Q: The target is a DUF6036 domain-containing protein from Actinomycetota: MSREPGALDFYGLLRTLLEHDAEFVLIGGFALGFHGVPRGTKDVDIVPDPNPANMTRLWGALESLEASPVEHADRAFEGGNSAYDTRLGRLDLMPDVIGVESYEELRANAVKAELRELGRPIWIAGRDDLVTMKQEAGRPQDLIDVQALRMAEGLEE

The starting minibinder has 79 residues: MTKEQFLDFVEKYKEKKPEVVKVIVLEDEEEIDAYFYDKNGIRLSAFTLFDDGSLVAAFLGMMLDIFGPDDPSYANLLN

A model of the two together, with the target as the first chain:
């Protein structure tokens, strides 16, 4: 399998996290896609379970991915949020994303998705939490994503 | 890809998709986004040009994996 410059290996990243038994909730553009809102994205964004045992497993996965922290300051990455360039693409670790009160609450509202290629489920942020996160981010594209999420709501079962 | 090439691509893509009635293009310091909507306000597709020149189509692989190729949710995202 070849990797194109700038290409993200979404399934490879998720597979590595799952092989290390990391617990997390998927957010961001891929979560929007799950809820029927197309969005171009080249990052995997996750909110990890903050418990120390999980963070140890997550760091092990990042080492396996040869992760390098992204040094450029971005307001989205203030606090404990961080981004990594990995051999399989960009991974954003967002424990302090604005609009999420706690991992427990986010996980309780998350949707379990069965990914056939991985043979294991992942947890994807619920629509209401995505709306909240986008409203707090507040960029024009974020607010248009909120409108799109609301229009797509009637398609979910 | 350049901004000019991206905008040309967006116009040609719209021309090939009769169900698209509205296109919104948004630009900031890091990216240019194009969003394509039907008459009911449903977003059918999206493309992003990043500042490094990479063009990224909306991710559809996870939807196909979860819903299958015949599900209406997937069909809306493919076009």
């Amino acid at each position: 399998m070849s990797r194109e410059p700038g290409a993200l290996d979404f399934y490879g990243l998720l597979r590595t996290l799952l092989e290390h038994d990391a617990e997390f909730v998927l957010i961001g553009g891929f979560a929007l896609g799950f809820h029927g809102v197309p969005r171009g994205t080249k990052d995997v964004d996750i909110v990890p379970d903050p418990n120390p045992a999980n963070m140890t497993r997550l760091w092990g996965a990042l080492e396996s991915l040869e992760a390098s922290p992204v040094e450029h300051a971005d307001r989205a990455f203030e606090g404990g949020n961080s981004a990594y360039d990995t051999r399989l693409g960009r991974l954003d670790l967002m424990p302090d994303v604005i609009g999420v009160e706690s991992y427990e609450e986010l996980r309780a509202n998350a949707v379990k998705a069965e990914l056939r290629e991985l043979g294991r489920p992942i947890w994807i942020a619920g629509r209401d939490d995505l709306v909240t996160m986008k409203q707090e981010a507040g960029r024009p594209q974020d607010l248009i994503d909120v409108q799109a999420l609301r229009m797509a709501e009637g398609l979910e079962e | 890809m350049t901004k000019e090439q991206f905008l040309d691509f967006v116009e040609k893509y719209k021309e090939k998709k009769p169900e698209v009635v509205k296109v919104i293009v948004l630009e900031d310091e890091e990216e240019i986004d194009a969003y394509f909507y039907d008459k009911n306000g449903i977003r059918l597709s999206a493309f992003t040009l990043f500042d490094d020149g990479s063009l990224v189509a909306a991710f559809l692989g996870m939807m196909l994996d979860i819903f299958g190729p015949d599900d209406p949710s997937y069909a809306n995202l493919l076009n």

Where do they meet?

A: The binder's strands cover the target's loop from Gly36 to Lys42. Binder Ile24, Leu26 and Tyr35 rest against the target's helical Ile144, while binder Met62 reaches a hydrophobic patch around target Phe30, Phe34 and Leu115. All structures and binding outcomes here are computed, not measured.

Q: The binder's loop residue Asp52 forms a salt bridge with target Lys42. Would you expect tyrosine in its place to loosen the hold?

A: Yes, the predicted hold loosens greatly, and no reliable pose emerges. Trading a charge partner for a bulky ring may be the cause.

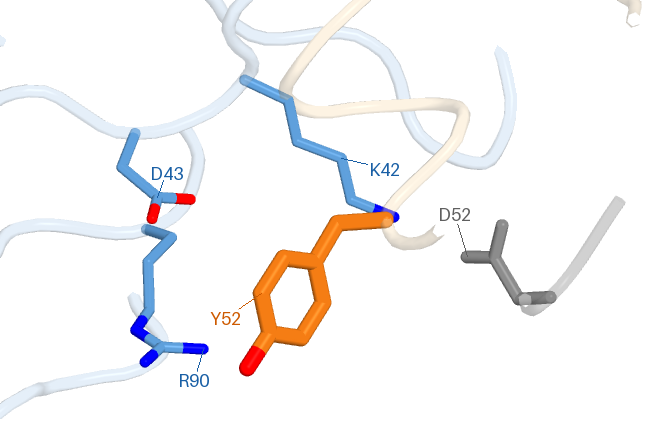
Tyrosine (orange) in place of Asp52 (gray), overlaid on the earlier pose, near target Lys42, Asp43 and Arg90 (blue). The close-ups each come from a single predicted structure, whose polar contacts are dashed; only those that persist from model to model count as bonds in the text.

Q: Binder Glu30, in a loop, lies near the similarly charged target Asp74. Up, down or flat: binding with alanine in its place?

A: Flat, as modelled. Alanine makes no lasting contact, and the repulsion it removes is probably minor.

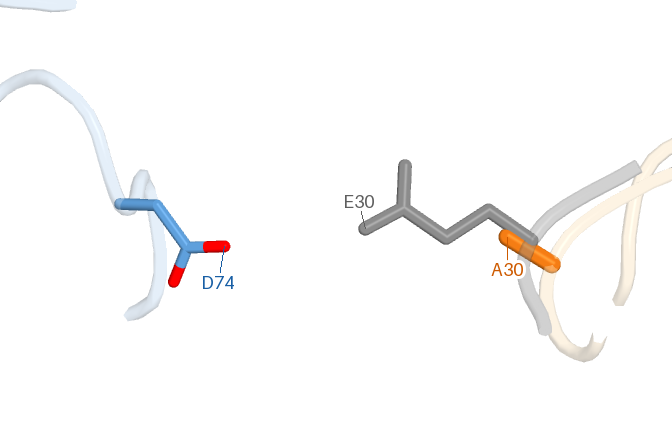
Alanine in place of Glu30, near target Asp74.

Q: On one binder strand, Val56 touches target Gly40, Thr41 and Lys42, and Ala58 touches target Pro38 and Arg39. Proline in place of Val56, serine in place of Ala58: good idea or bad?

A: Bad; predicted binding drops sharply, leaving the pose uncertain. Proline may disrupt the strand, though neither change is tested alone.

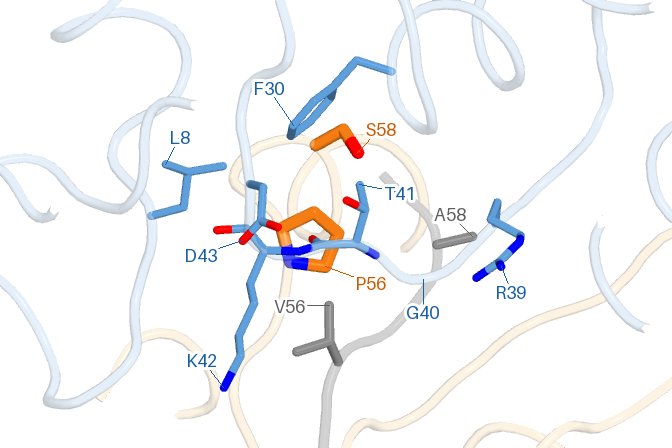
Proline and serine in place of Val56 and Ala58, overlaid on the earlier pose, along target Arg39 to Asp43.

Q: The binder's helical Leu77 leans on target Gly36 and Pro38. How would alanine in its place affect engagement?

A: Computed engagement stays about the same. Those contacts go, as does binder Met63's with target Phe34, so they seem dispensable.

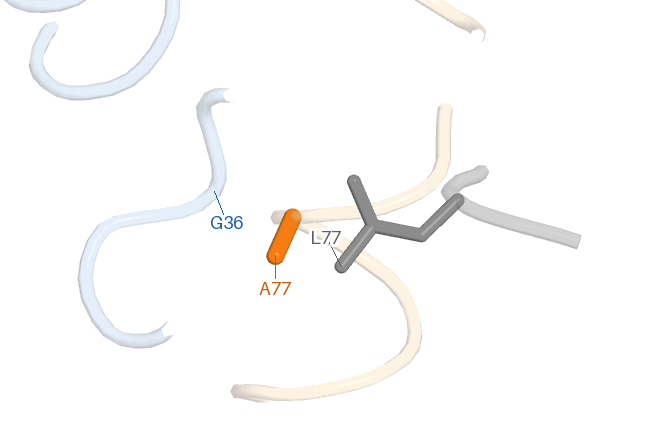
Alanine in place of Leu77, near target Gly36, with the old binder overlaid on the new pose.

Q: The binder's terminal Asn79 has no stable target contact. Is the effect of glutamine in its place positive, negative or null?

A: Essentially null, by prediction. Glutamine finds no partner either, and binder Asp65 loses its hydrogen bond and packing with target Tyr11 at no apparent cost.

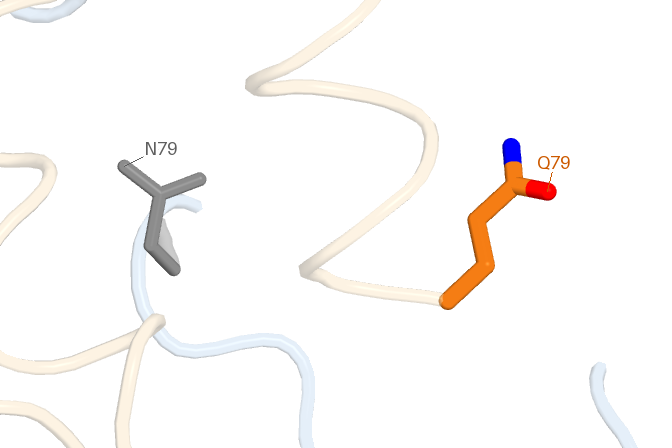
Glutamine in place of Asn79, with the old binder overlaid on the new pose.

Q: In the binder's strands, Asp33 grazes target Arg39 and Gln141, and Met62 sits in the hydrophobic patch. Would asparagine in place of Asp33 and phenylalanine in place of Met62 loosen the hold?

A: No, the modelled hold is about unchanged. Asn33 still grazes Arg39. The ring keeps most of the patch, which may suffice, though it misses target Leu26 and Ile124, and binder Gly61 loses its hydrogen bond to target Tyr11.

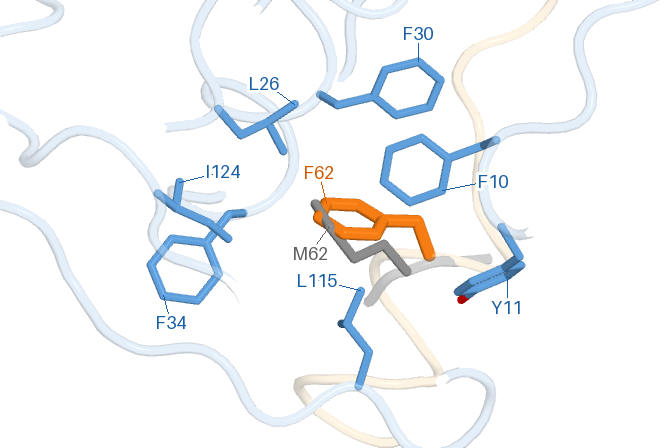
Phenylalanine in place of Met62, among target Phe10, Phe30, Phe34 and Leu115.

Q: The binder's loop residue Arg43 pairs with target Asp145 and hydrogen-bonds to the backbone of target Pro38, a residue binder Ala58 also touches. Up, down or flat with tryptophan in place of Arg43 and glutamate in place of Ala58?

A: Far down in the prediction, with no dependable pose. Losing arginine's polar bonds, crowding position 58, or both could explain it.

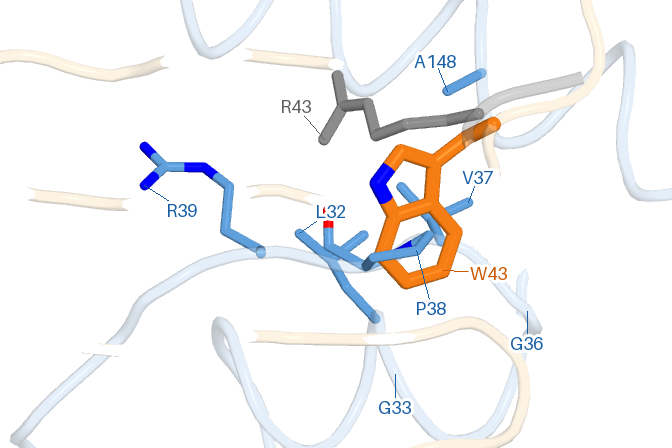
Tryptophan in place of Arg43, overlaid on the earlier pose, near target Val37, Pro38 and Ala148.

Q: Binder Glu31, on a strand, forms a salt bridge with target Arg39. Glutamine in its place: good idea or bad?

A: Neither, really; predicted binding holds steady. Glutamine only brushes Arg39, suggesting this bridge adds little.

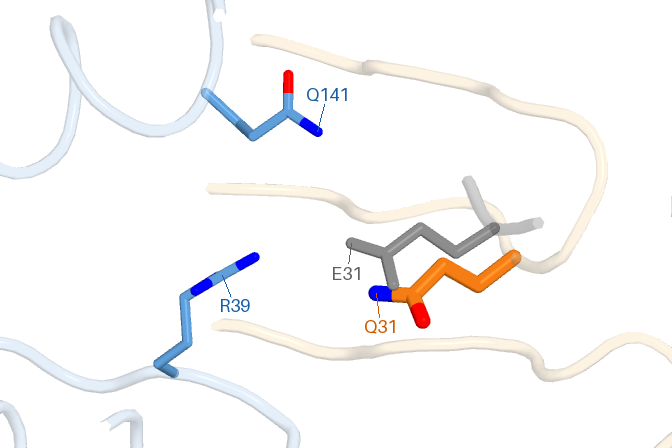
Glutamine in place of Glu31, near target Arg39 and Gln141.

Q: The binder's strand residue Ile66 lies against target Phe34 and Leu115. How would arginine in its place affect engagement?

A: It greatly strengthens predicted engagement, and this design replaces the start as the current lead. Arg66 has no lasting contact, but the pose shifts. Binder Leu60 gains target Gly36, binder Phe59 leaves target Phe10 and Phe30, and binder Arg43 leaves target Ala148. A charge beside the hydrophobic patch may favor a different seating, though the contacts don't explain the gain.

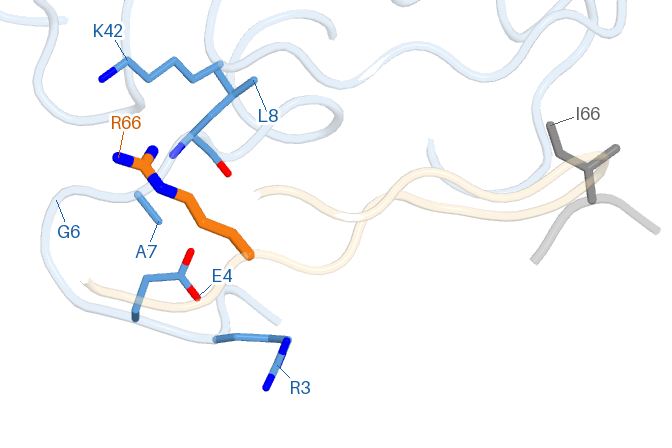
Arginine in place of Ile66, near target Glu4, Leu8 and Lys42, with the old binder overlaid on the new pose.

Q: In the current lead's strands, Ser45 skims target Pro38 and Met63 touches target Tyr11. Is the effect of threonine in place of Ser45 and lysine in place of Met63 positive, negative or null?

A: Positive for predicted affinity, so both join the current lead. Thr45 still skims Pro38 and Lys63 has no stable partner, but binder Met62 gains target Gly33, Phe34 and Leu115. That packing may be the benefit, though this step cannot separate the changes.

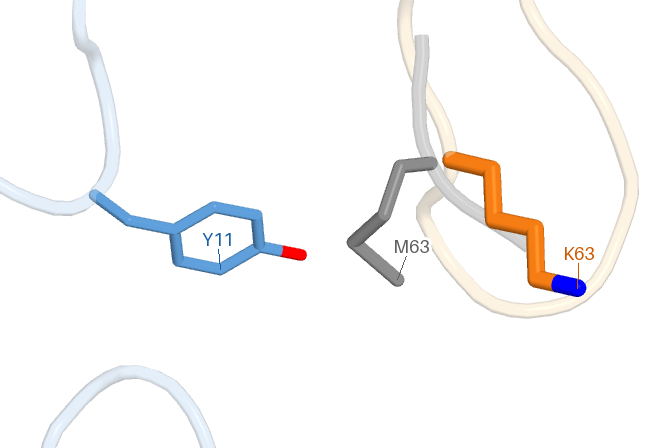
Lysine in place of Met63, near target Tyr11.

Q: On one binder strand, Leu44 grazes target Pro38, and Ala46 rests on target Pro38 and Arg39. Would tyrosine in place of Leu44 and isoleucine in place of Ala46 loosen the hold?

A: Yes, the computed hold loosens. Both positions keep their contacts, but binder Ile24 loses target Ile144, and binder Glu31 its bridge to Arg39. The added bulk may nudge neighboring strands away.

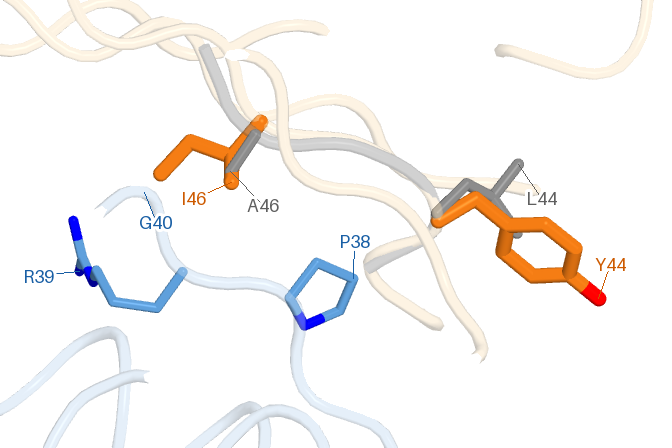
Tyrosine and isoleucine in place of Leu44 and Ala46, near target Pro38, Arg39 and Gly40.

Q: Binder Glu30 now has no consistent contact. Up, down or flat with lysine in its place?

A: Flat, by prediction. Lysine forms a salt bridge with target Asp74, perhaps too exposed to water to matter.

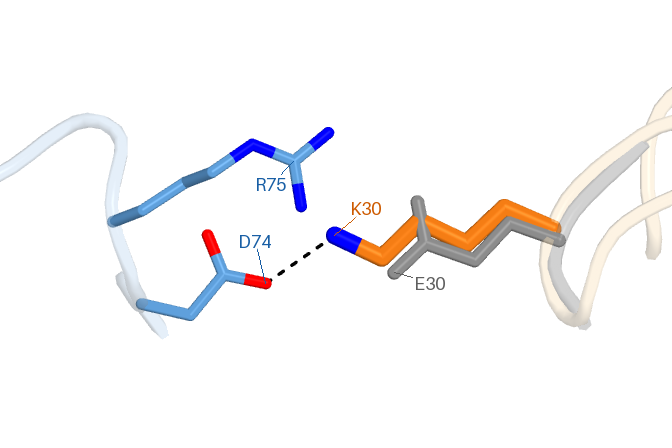
Lysine in place of Glu30, near target Asp74 and Arg75.

Q: Binder Ala58 still sits against target Pro38 and Arg39. Aspartate in its place: good idea or bad?

A: Bad; modelled binding falls steeply. Aspartate keeps Pro38 and hydrogen-bonds to Arg39's backbone, but binder Leu60 loses target Gly36 and Pro38. Burying a charge probably costs more than that bond returns.

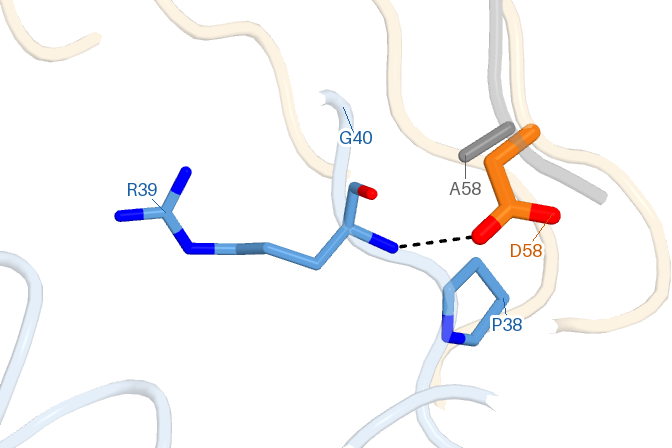
Aspartate in place of Ala58, near target Pro38, Arg39 and Gly40.

Q: Binder Met62 now touches target Phe30, Gly33, Phe34 and Leu115. How would phenylalanine in its place, alone, affect engagement?

A: Predicted engagement is about unchanged. The ring keeps those contacts and adds target Phe10 and Tyr11, so either hydrophobic side chain apparently serves.

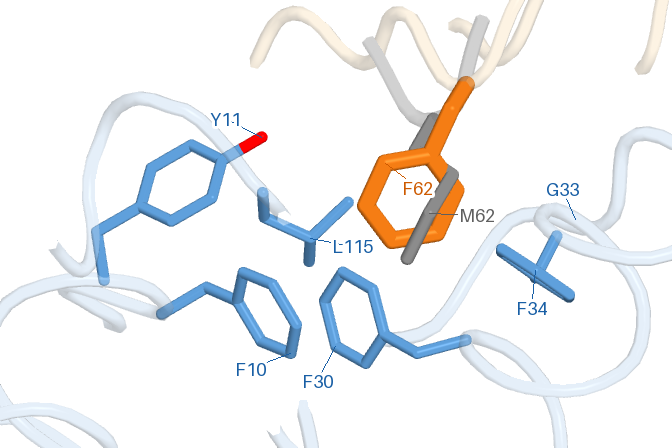
Phenylalanine in place of Met62, among target Phe10, Tyr11, Phe30 and Phe34.

Q: On the same strand, binder Leu64 meets target Phe30. Is the effect of phenylalanine in its place positive, negative or null?

A: About null, as computed. The ring also meets Phe30, probably doing the same job.

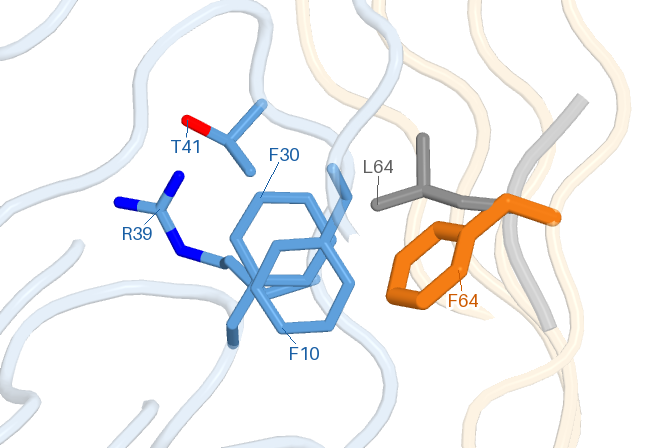
Phenylalanine in place of Leu64, near target Phe10 and Phe30.

Q: Would phenylalanine in place of binder Leu44, which just brushes target Pro38, loosen the hold?

A: No, the expected hold is much the same, and the contact stays marginal. Tolerance of a ring here hints that Ile46 drove the earlier paired loss, without proving it.

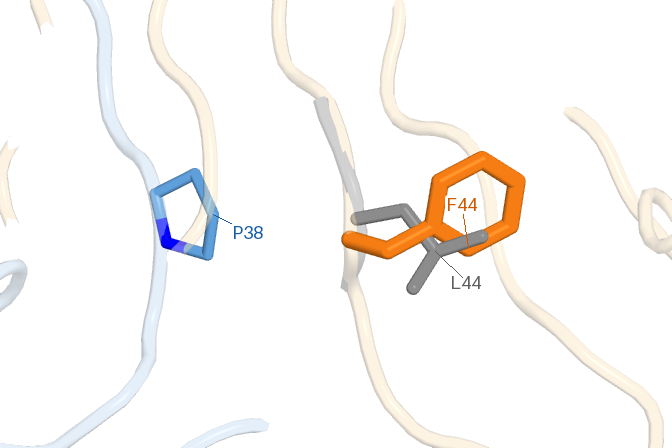
Phenylalanine in place of Leu44, near target Pro38.

Q: Which design comes out best overall?

A: The one with threonine in place of Ser45, lysine in place of Met63 and arginine in place of Ile66. Its interface is confidently modelled, and its predicted binding far exceeds the start's: MTKEQFLDFVEKYKEKKPEVVKVIVLEDEEEIDAYFYDKNGIRLTAFTLFDDGSLVAAFLGMKLDRFGPDDPSYANLLN

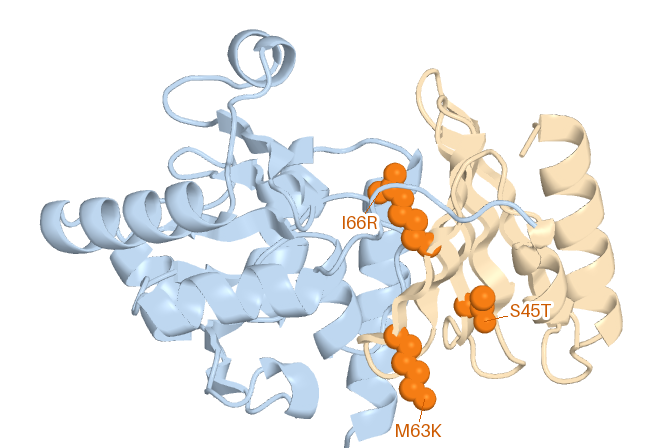
The final complex, with the target pale blue, the binder pale orange and the changed side chains as orange spheres.

Q: What does this target want from a binder?

A: The predictions favor a close fit over the target's Pro38 to Lys42 loop, with small Ala46 and Ala58 flanked by hydrophobic Phe50, Val56 and Leu60 on the binder. Binder Ile24, Leu26 and Tyr35 cover target Ile144, binder Arg43 pairs with target Asp145, and acidic side chains face target Arg39, although Glu31's charge appears optional in the starting pose.

At the target's Phe30 and Phe34 patch, they accept either aliphatic or aromatic hydrophobes at binder positions 62 and 64. They favor arginine at 66, and Thr45 together with Lys63, apparently through indirect effects.

They disfavor aspartate at binder position 58 and, in the starting pose, tyrosine at 52. Paired changes also cast suspicion on proline at 56, tryptophan at 43 and bulk at 46. An extra peripheral salt bridge or a larger ring brings no predicted gain by itself.